Biochemist: What is the target, and where does the binder sit?

Structural biologist: It is an ASCH domain-containing protein from Hyphomicrobiales, possibly just one domain of it. The site spans strands, neighbouring loops and part of a helix, and an 84-residue minibinder lays two helices across it. All structures and outcomes here are computed, with no binding measurements behind them.

Biochemist: The target sequence is: MATVDTFFIQPFRTHRKRLVPGQRVLAKTKHHALRDGERLGRTAEGLAVIHVSADDETGEVSALDVLARHGLIPEEFEEQIRAL

The starting binder is: MRMRPPTERERQLYRELAMVRADLLIASPYKAAYAREWRAAVRAGDREQARLARDHYLFLRRTVRGFERRHDELIAALEREAAR

In silico complex, binder last:
């Protein structure tokens, strides 16, 4: 089984006084995701740097890991990560 | 089991499919949580909390529906590619 690994930044933004997922930002590599996450994290309300592993023949997600956390991270997100 | 190696187009579609599946994994628990909060606020007679929870639920429902639509488009695209 071959896998595809993708890296992105998941920002959280305020919507009616609650933090909700915002628009993800794709990164080319793990290093770019961590670097860009740190840069954006200095001014963001909250964001997480995410690594997704999936089967490259079916698209089945096998892992979703948080590489870094900046600012405020909603408990709903943390609960989902723990449940995976 | 595949009959042939995936084309480059199929590999790209599987990468996009993995990304939208990650989007759904991240967003779906928010929708469920706010639906529960909305119901609880209605039962408690808390009109302001009910309005806020309803607004959050509707926002996330629209977001999740967008991801579901994209997911279905990618499945259809994979089926068309496999038929060539």
């Amino acid at each position: 089984m071959a896998t595809v690994d993708t890296f992105f930044i998941q920002p959280f933004r305020t919507h009616r006084k609650r933090l909700v997922p915002g628009q993800r930002v794709l990164a080319k590599t793990k290093h770019h995701a961590l670097r860009d996450g740190e840069r954006l994290g200095r001014t963001a309300e909250g964001l997480a740097v995410i690594h997704v592993s999936a089967d490259d023949e079916t698209g089945e997600v096998s892992a979703l890991d948080v590489l870094a956390r900046h600012g405020l991270i909603p408990e709903e997100f943390e609960e989902q990560i723990r449940a995976l | 089991m595949r009959m042939r190696p995936p084309t480059e187009r199929e590999r790209q579609l599987y990468r996009e499919l993995a990304m939208v599946r990650a989007d759904l994994l991240i967003a779906s628990p928010y929708k469920a949580a706010y639906a529960r909060e909305w119901r609880a606020a209605v039962r408690a007679g808390d009109r302001e909390q009910a309005r806020l929870a309803r607004d959050h639920y509707l926002f996330l429902r629209r977001t999740v529906r967008g991801f579901e639509r994209r997911h279905d488009e990618l499945i259809a695209a994979l089926e068309r590619e496999a038929a060539r």

Before I order A22V, is it predicted to hurt binding?

Structural biologist: No, it is predicted to help greatly. Binder Ala22, in the first helix, touches only target Val52, whereas valine also reaches Phe8, Val61 and Leu64. It probably fills a hydrophobic hollow that alanine leaves partly empty. This candidate becomes the working design.

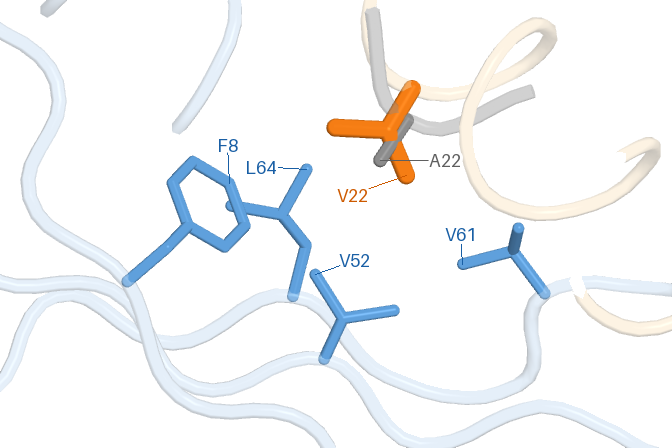
A22V with target Phe8, Val52, Val61 and Leu64; the old side chain is gray, the new one orange and target residues blue. Each close-up shows one of several predicted models, with close polar atoms joined by dashes; some don't hold up in repeat predictions, and the text doesn't count them.

Biochemist: Would R11E with H71F bind less well than the working design?

Structural biologist: Yes, far less well by prediction, and the binder cannot be placed reliably. Binder Arg11 lies against target Asp56, which might repel glutamate. Binder His71, in the second helix, has no consistent target contact, but either mutation could be responsible.

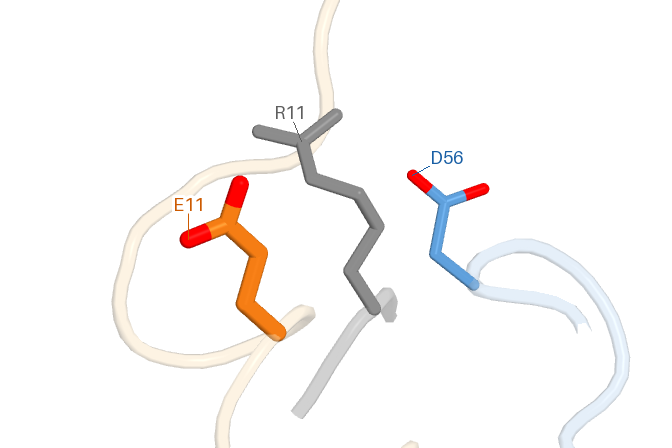
R11E beside target Asp56.

Biochemist: Would R21Y likely compromise the binder's hold?

Structural biologist: Yes, the predicted hold weakens. Binder Arg21 hydrogen-bonds to the backbone of target Thr58 and Gly59. Tyrosine exchanges those bonds for contact with target Val61, apparently a poor substitute for anchoring the loop.

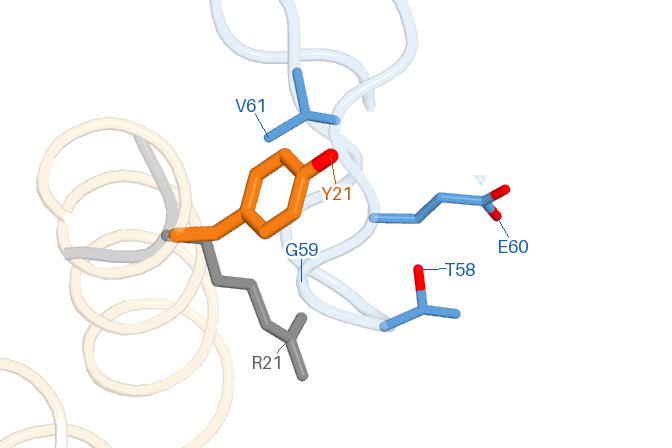
R21Y with target Thr58, Gly59 and Val61.

Biochemist: Does L25I outperform the working design?

Structural biologist: No, they are predicted to perform alike. Binder residue 25 hydrogen-bonds to target Gln80 through its backbone either way, and isoleucine's added packing there brings no clear benefit. Leucine stays.

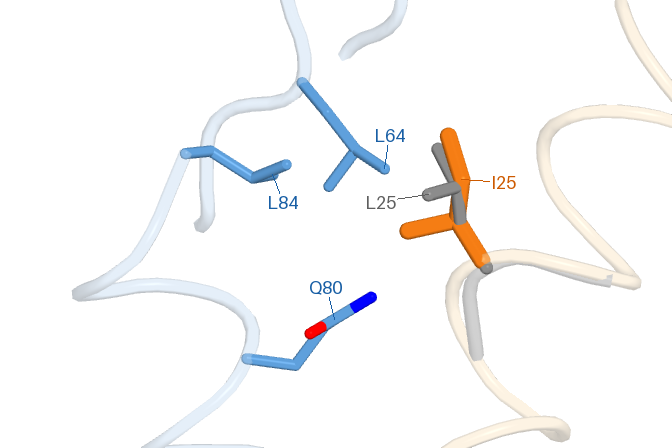
L25I near target Leu64, Gln80 and Leu84.

Biochemist: Before A18V goes on my order sheet, should I expect it to hurt?

Structural biologist: Yes, predicted binding suffers. Binder Ala18 rests on target Gly59. Valine adds target Ala54, but binder Arg21 loses its bond to target Thr58, suggesting that the branched side chain crowds the loop.

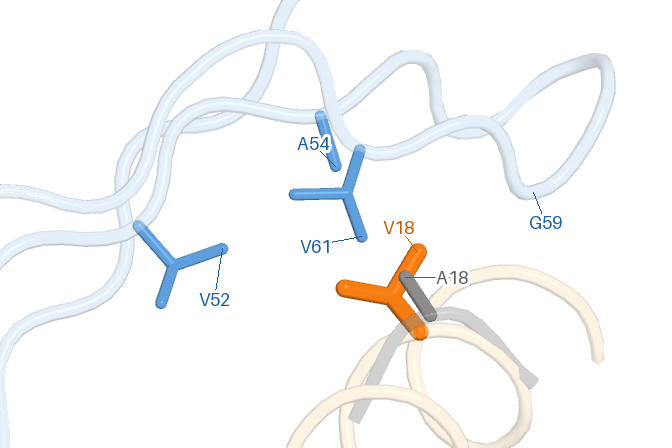
A18V with target Ala54 and Gly59.

Biochemist: Would Y34F with F59L bind less well?

Structural biologist: No, it is predicted to bind better. Binder residue 34, shedding its hydroxyl, keeps target Arg18 and adds hydrophobic Val20. Binder residue 59, in the second helix, touches target His15 before and after. Improved nonpolar packing may explain the gain, though neither mutation can be credited alone. Both enter the working design.

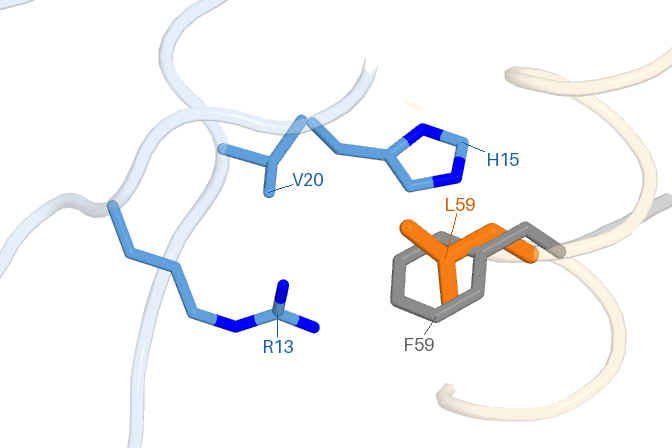
F59L near target Arg13, His15 and Val20.

Biochemist: Would Y14R with E37D likely compromise the hold?

Structural biologist: Yes, the modelled hold is far weaker. Binder Tyr14 lies along the target loop from Asp56 to Gly59, while arginine contacts only Glu57, and binder Arg15 loses its salt bridge to target Asp56. Binder residue 37 still pairs with target Arg18. That makes position 14 the likelier culprit, without proving it.

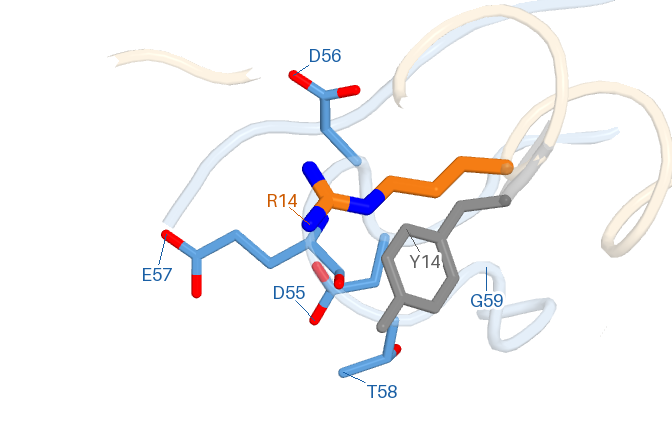
Y14R beside the target loop from Asp55 to Gly59.

Biochemist: Does Y14E with E37Q outperform the working design?

Structural biologist: No, it is predicted to fall far short, with no trustworthy placement on the target. Glutamate at binder position 14 may be repelled by target Asp56 and Glu57, and glutamine at 37 cannot keep the salt bridge to target Arg18. Their effects cannot be separated.

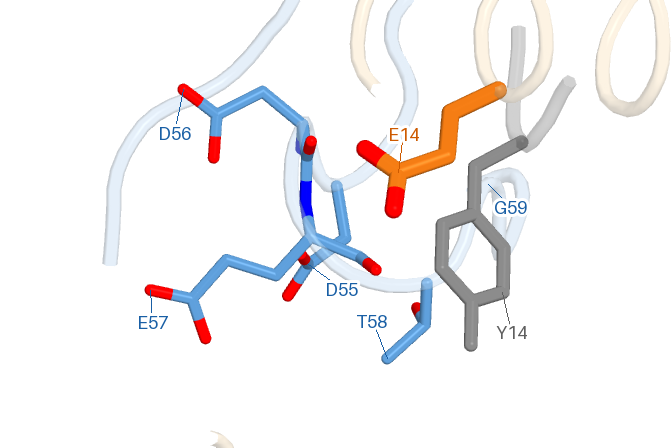
Y14E near target Asp55, Asp56 and Glu57.

Biochemist: Before I order V22L, is it expected to hurt binding?

Structural biologist: Yes, predicted binding suffers badly. Leucine keeps target Phe8 and Val52 but loses valine's contacts with Val61 and Leu64, and binder Ile26 parts from target Phe8. The hollow seems to suit valine, with alanine too small and leucine too long.

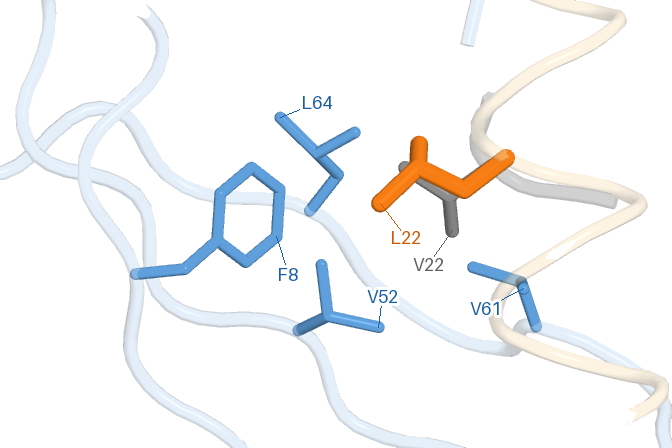
V22L with target Phe8, Val52, Val61 and Leu64.

Biochemist: Would the A18H candidate bind less well?

Structural biologist: Yes, much less well in the predictions. Histidine reaches beyond target Gly59 to Val52, Ala54 and Thr6, hydrogen-bonding to the last. However, binder Arg11 and Arg15 lose their packing against target Asp56. As with valine, extra bulk here probably displaces neighbours.

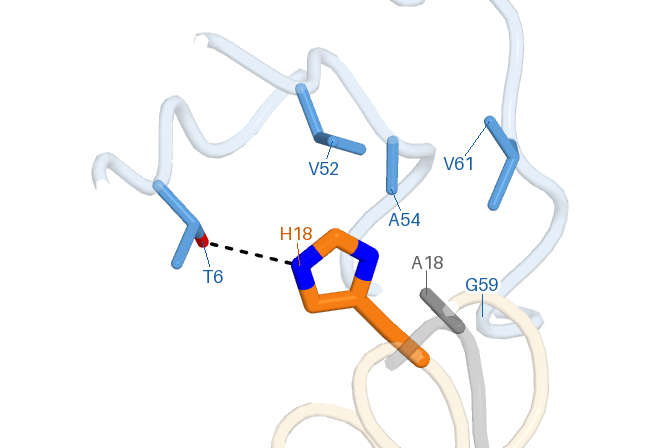
A18H with target Thr6, Val52, Ala54 and Gly59.

Biochemist: Would Y30F likely loosen the hold?

Structural biologist: Unlikely; it is predicted to tighten. Binder Tyr30 sits among target Val20, Pro21, Pro74 and Glu76. Phenylalanine keeps these and adds Phe12 and Phe77, so this largely nonpolar pocket seems to prefer a ring without a hydroxyl. The working design takes Y30F.

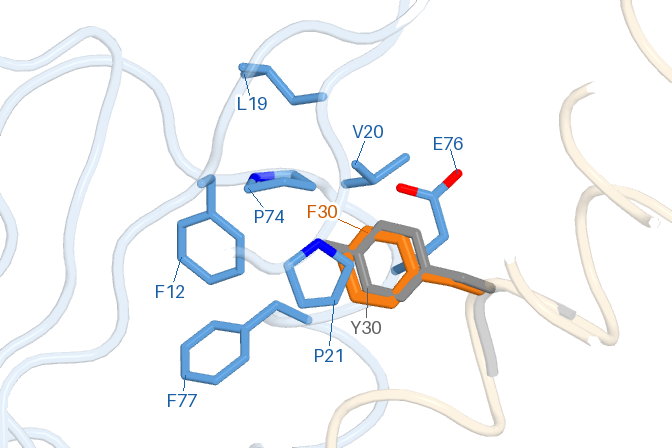
Y30F among target Phe12, Val20, Pro21, Pro74 and Phe77.

Biochemist: Does P6A outperform that design?

Structural biologist: No, their computed binding is similar. Binder Pro6, in the loop before the first helix, leans on target Glu57. Alanine only grazes it, so that contact appears dispensable. Proline is retained.

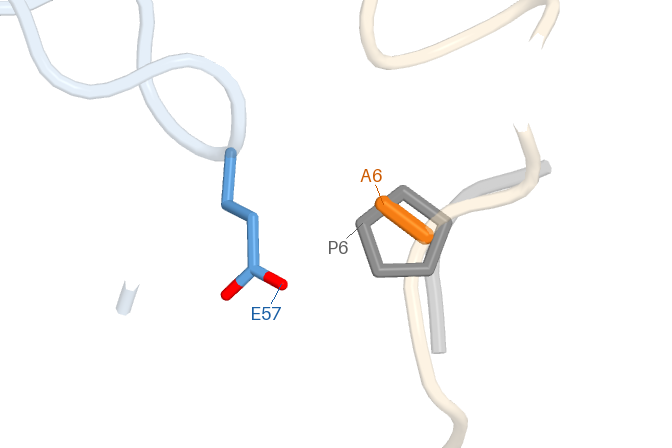
P6A beside target Glu57.

Biochemist: If I order Y14F, should I expect binding to suffer?

Structural biologist: No, it is predicted to be essentially neutral. Phenylalanine covers the same target stretch, Asp56 to Gly59, suggesting that the hydroxyl of binder Tyr14 contributes little. Tyrosine stays.

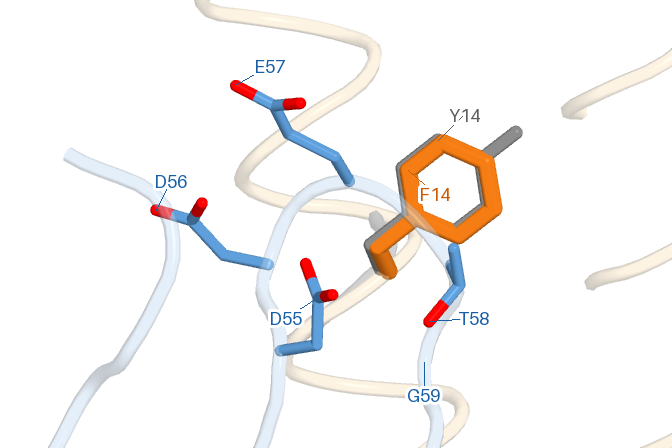
Y14F along target residues Asp55 to Gly59.

Biochemist: Would L25W bind less well?

Structural biologist: No, about as well by prediction. Tryptophan keeps the binder's backbone bond to target Gln80 and spreads over Leu64, Gln80, Ile81 and Leu84. Binder Val22 loses target Val61, which may offset the added surface. It is not carried forward.

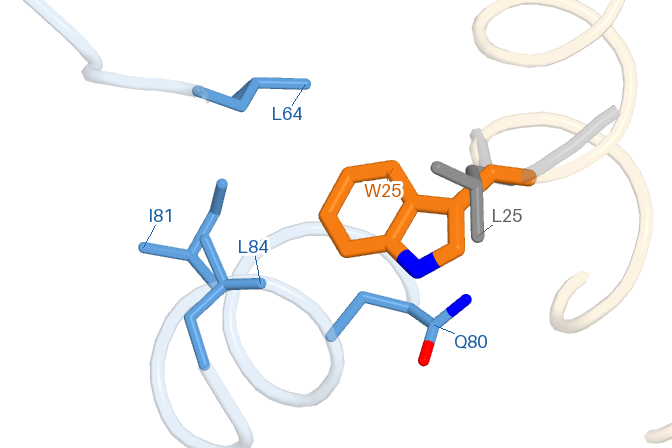
L25W with target Leu64, Gln80, Ile81 and Leu84.

Biochemist: Would E37Y likely compromise the hold?

Structural biologist: Unlikely; the modelled hold stays about the same. Binder Glu37 forms a salt bridge with target Arg18 but lies near the like-charged Glu76. Tyrosine touches both and hydrogen-bonds to Glu76, plausibly an even trade. Glutamate remains.

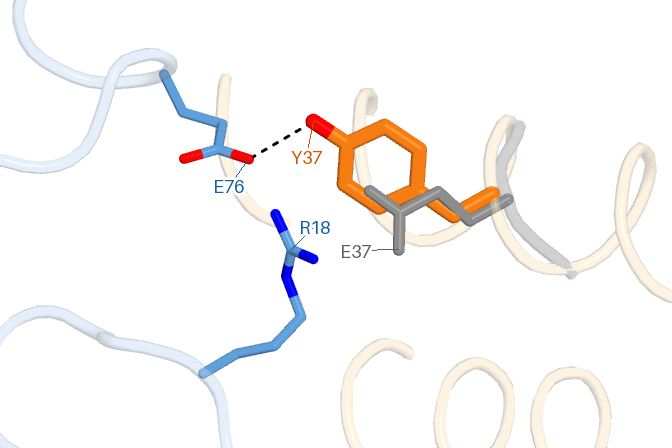
E37Y with target Arg18 and Glu76.

Biochemist: Does P6F outperform the working design?

Structural biologist: No, they are expected to perform alike. Phenylalanine meets target Glu57 as binder Pro6 does, and the larger ring finds no new partner. The working design is unchanged.

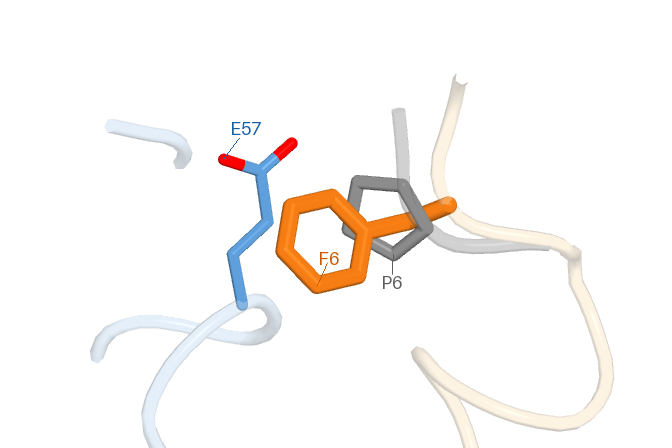
P6F beside target Glu57.

Biochemist: Before I add A33K to the order, is it predicted to hurt?

Structural biologist: No, its predicted effect is about neutral. Binder Ala33 touches target Glu76. Lysine adds a salt bridge there but also approaches the target's positive Arg18, so attraction and repulsion may cancel. Alanine stays.

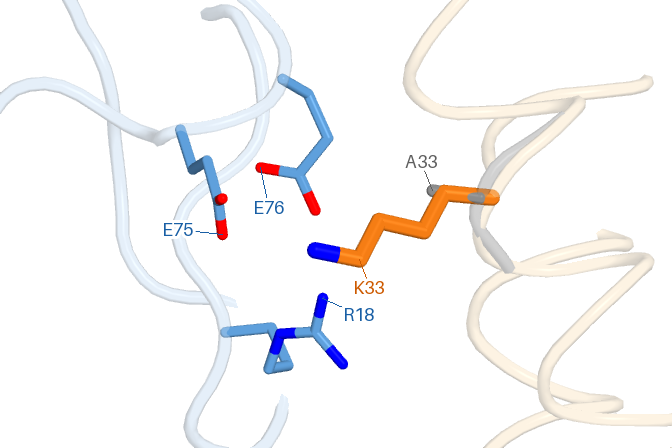
A33K near target Arg18, Glu75 and Glu76.

Biochemist: Would Y14N bind less well?

Structural biologist: No, it is predicted to bind about as well. Asparagine keeps tyrosine's packing against target Asp56, Thr58 and Gly59 and hydrogen-bonds to the backbone of Asp56 and Glu57, perhaps compensating for the missing ring. The binder keeps Tyr14.

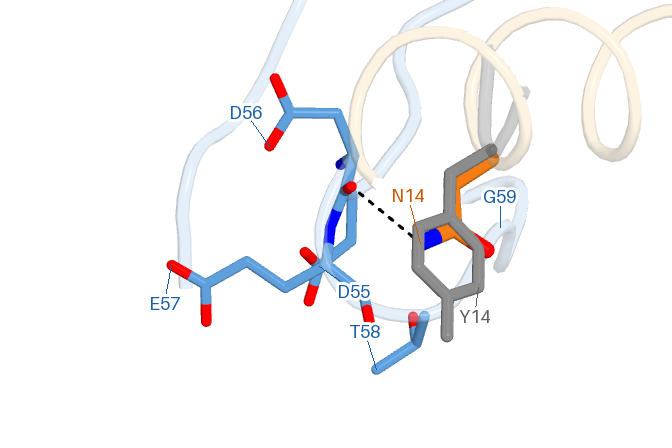
Y14N along target residues Asp55 to Gly59.

Biochemist: Which design is best overall?

Structural biologist: The one carrying A22V, Y30F, Y34F and F59L, predicted to bind far better than the start, with a confidently modelled interface. Its sequence is: MRMRPPTERERQLYRELAMVRVDLLIASPFKAAFAREWRAAVRAGDREQARLARDHYLLLRRTVRGFERRHDELIAALEREAAR

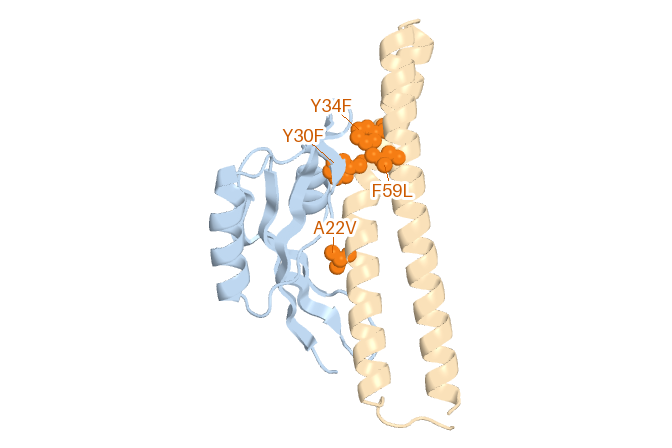
The final complex, with the target pale blue, the binder pale orange and side chains that differ from the start as orange spheres.

Biochemist: So what does this target want from a binder?

Structural biologist: The predictions favor closely fitting hydrophobic side chains on the binder's first helix: valine at 22, against target Phe8 and Val52, and phenylalanine at 30, against target Phe12 and Phe77. Binder Phe34 and Leu59 are favored as a pair. Beside the target's acidic loop, they favor a small alanine at 18, an arginine at 21 to bond with the backbone, and an uncharged tyrosine, phenylalanine or asparagine at 14.

Binder positions 6, 25, 33 and 37 tolerate the single mutations tried, without clear gain. The predictions argue against bulk at 18, tyrosine at 21, leucine at 22 and, less certainly because those mutations come in pairs, a charge at 14 or glutamate at 11. Added contacts alone do not ensure better predicted binding, especially when neighbours lose theirs.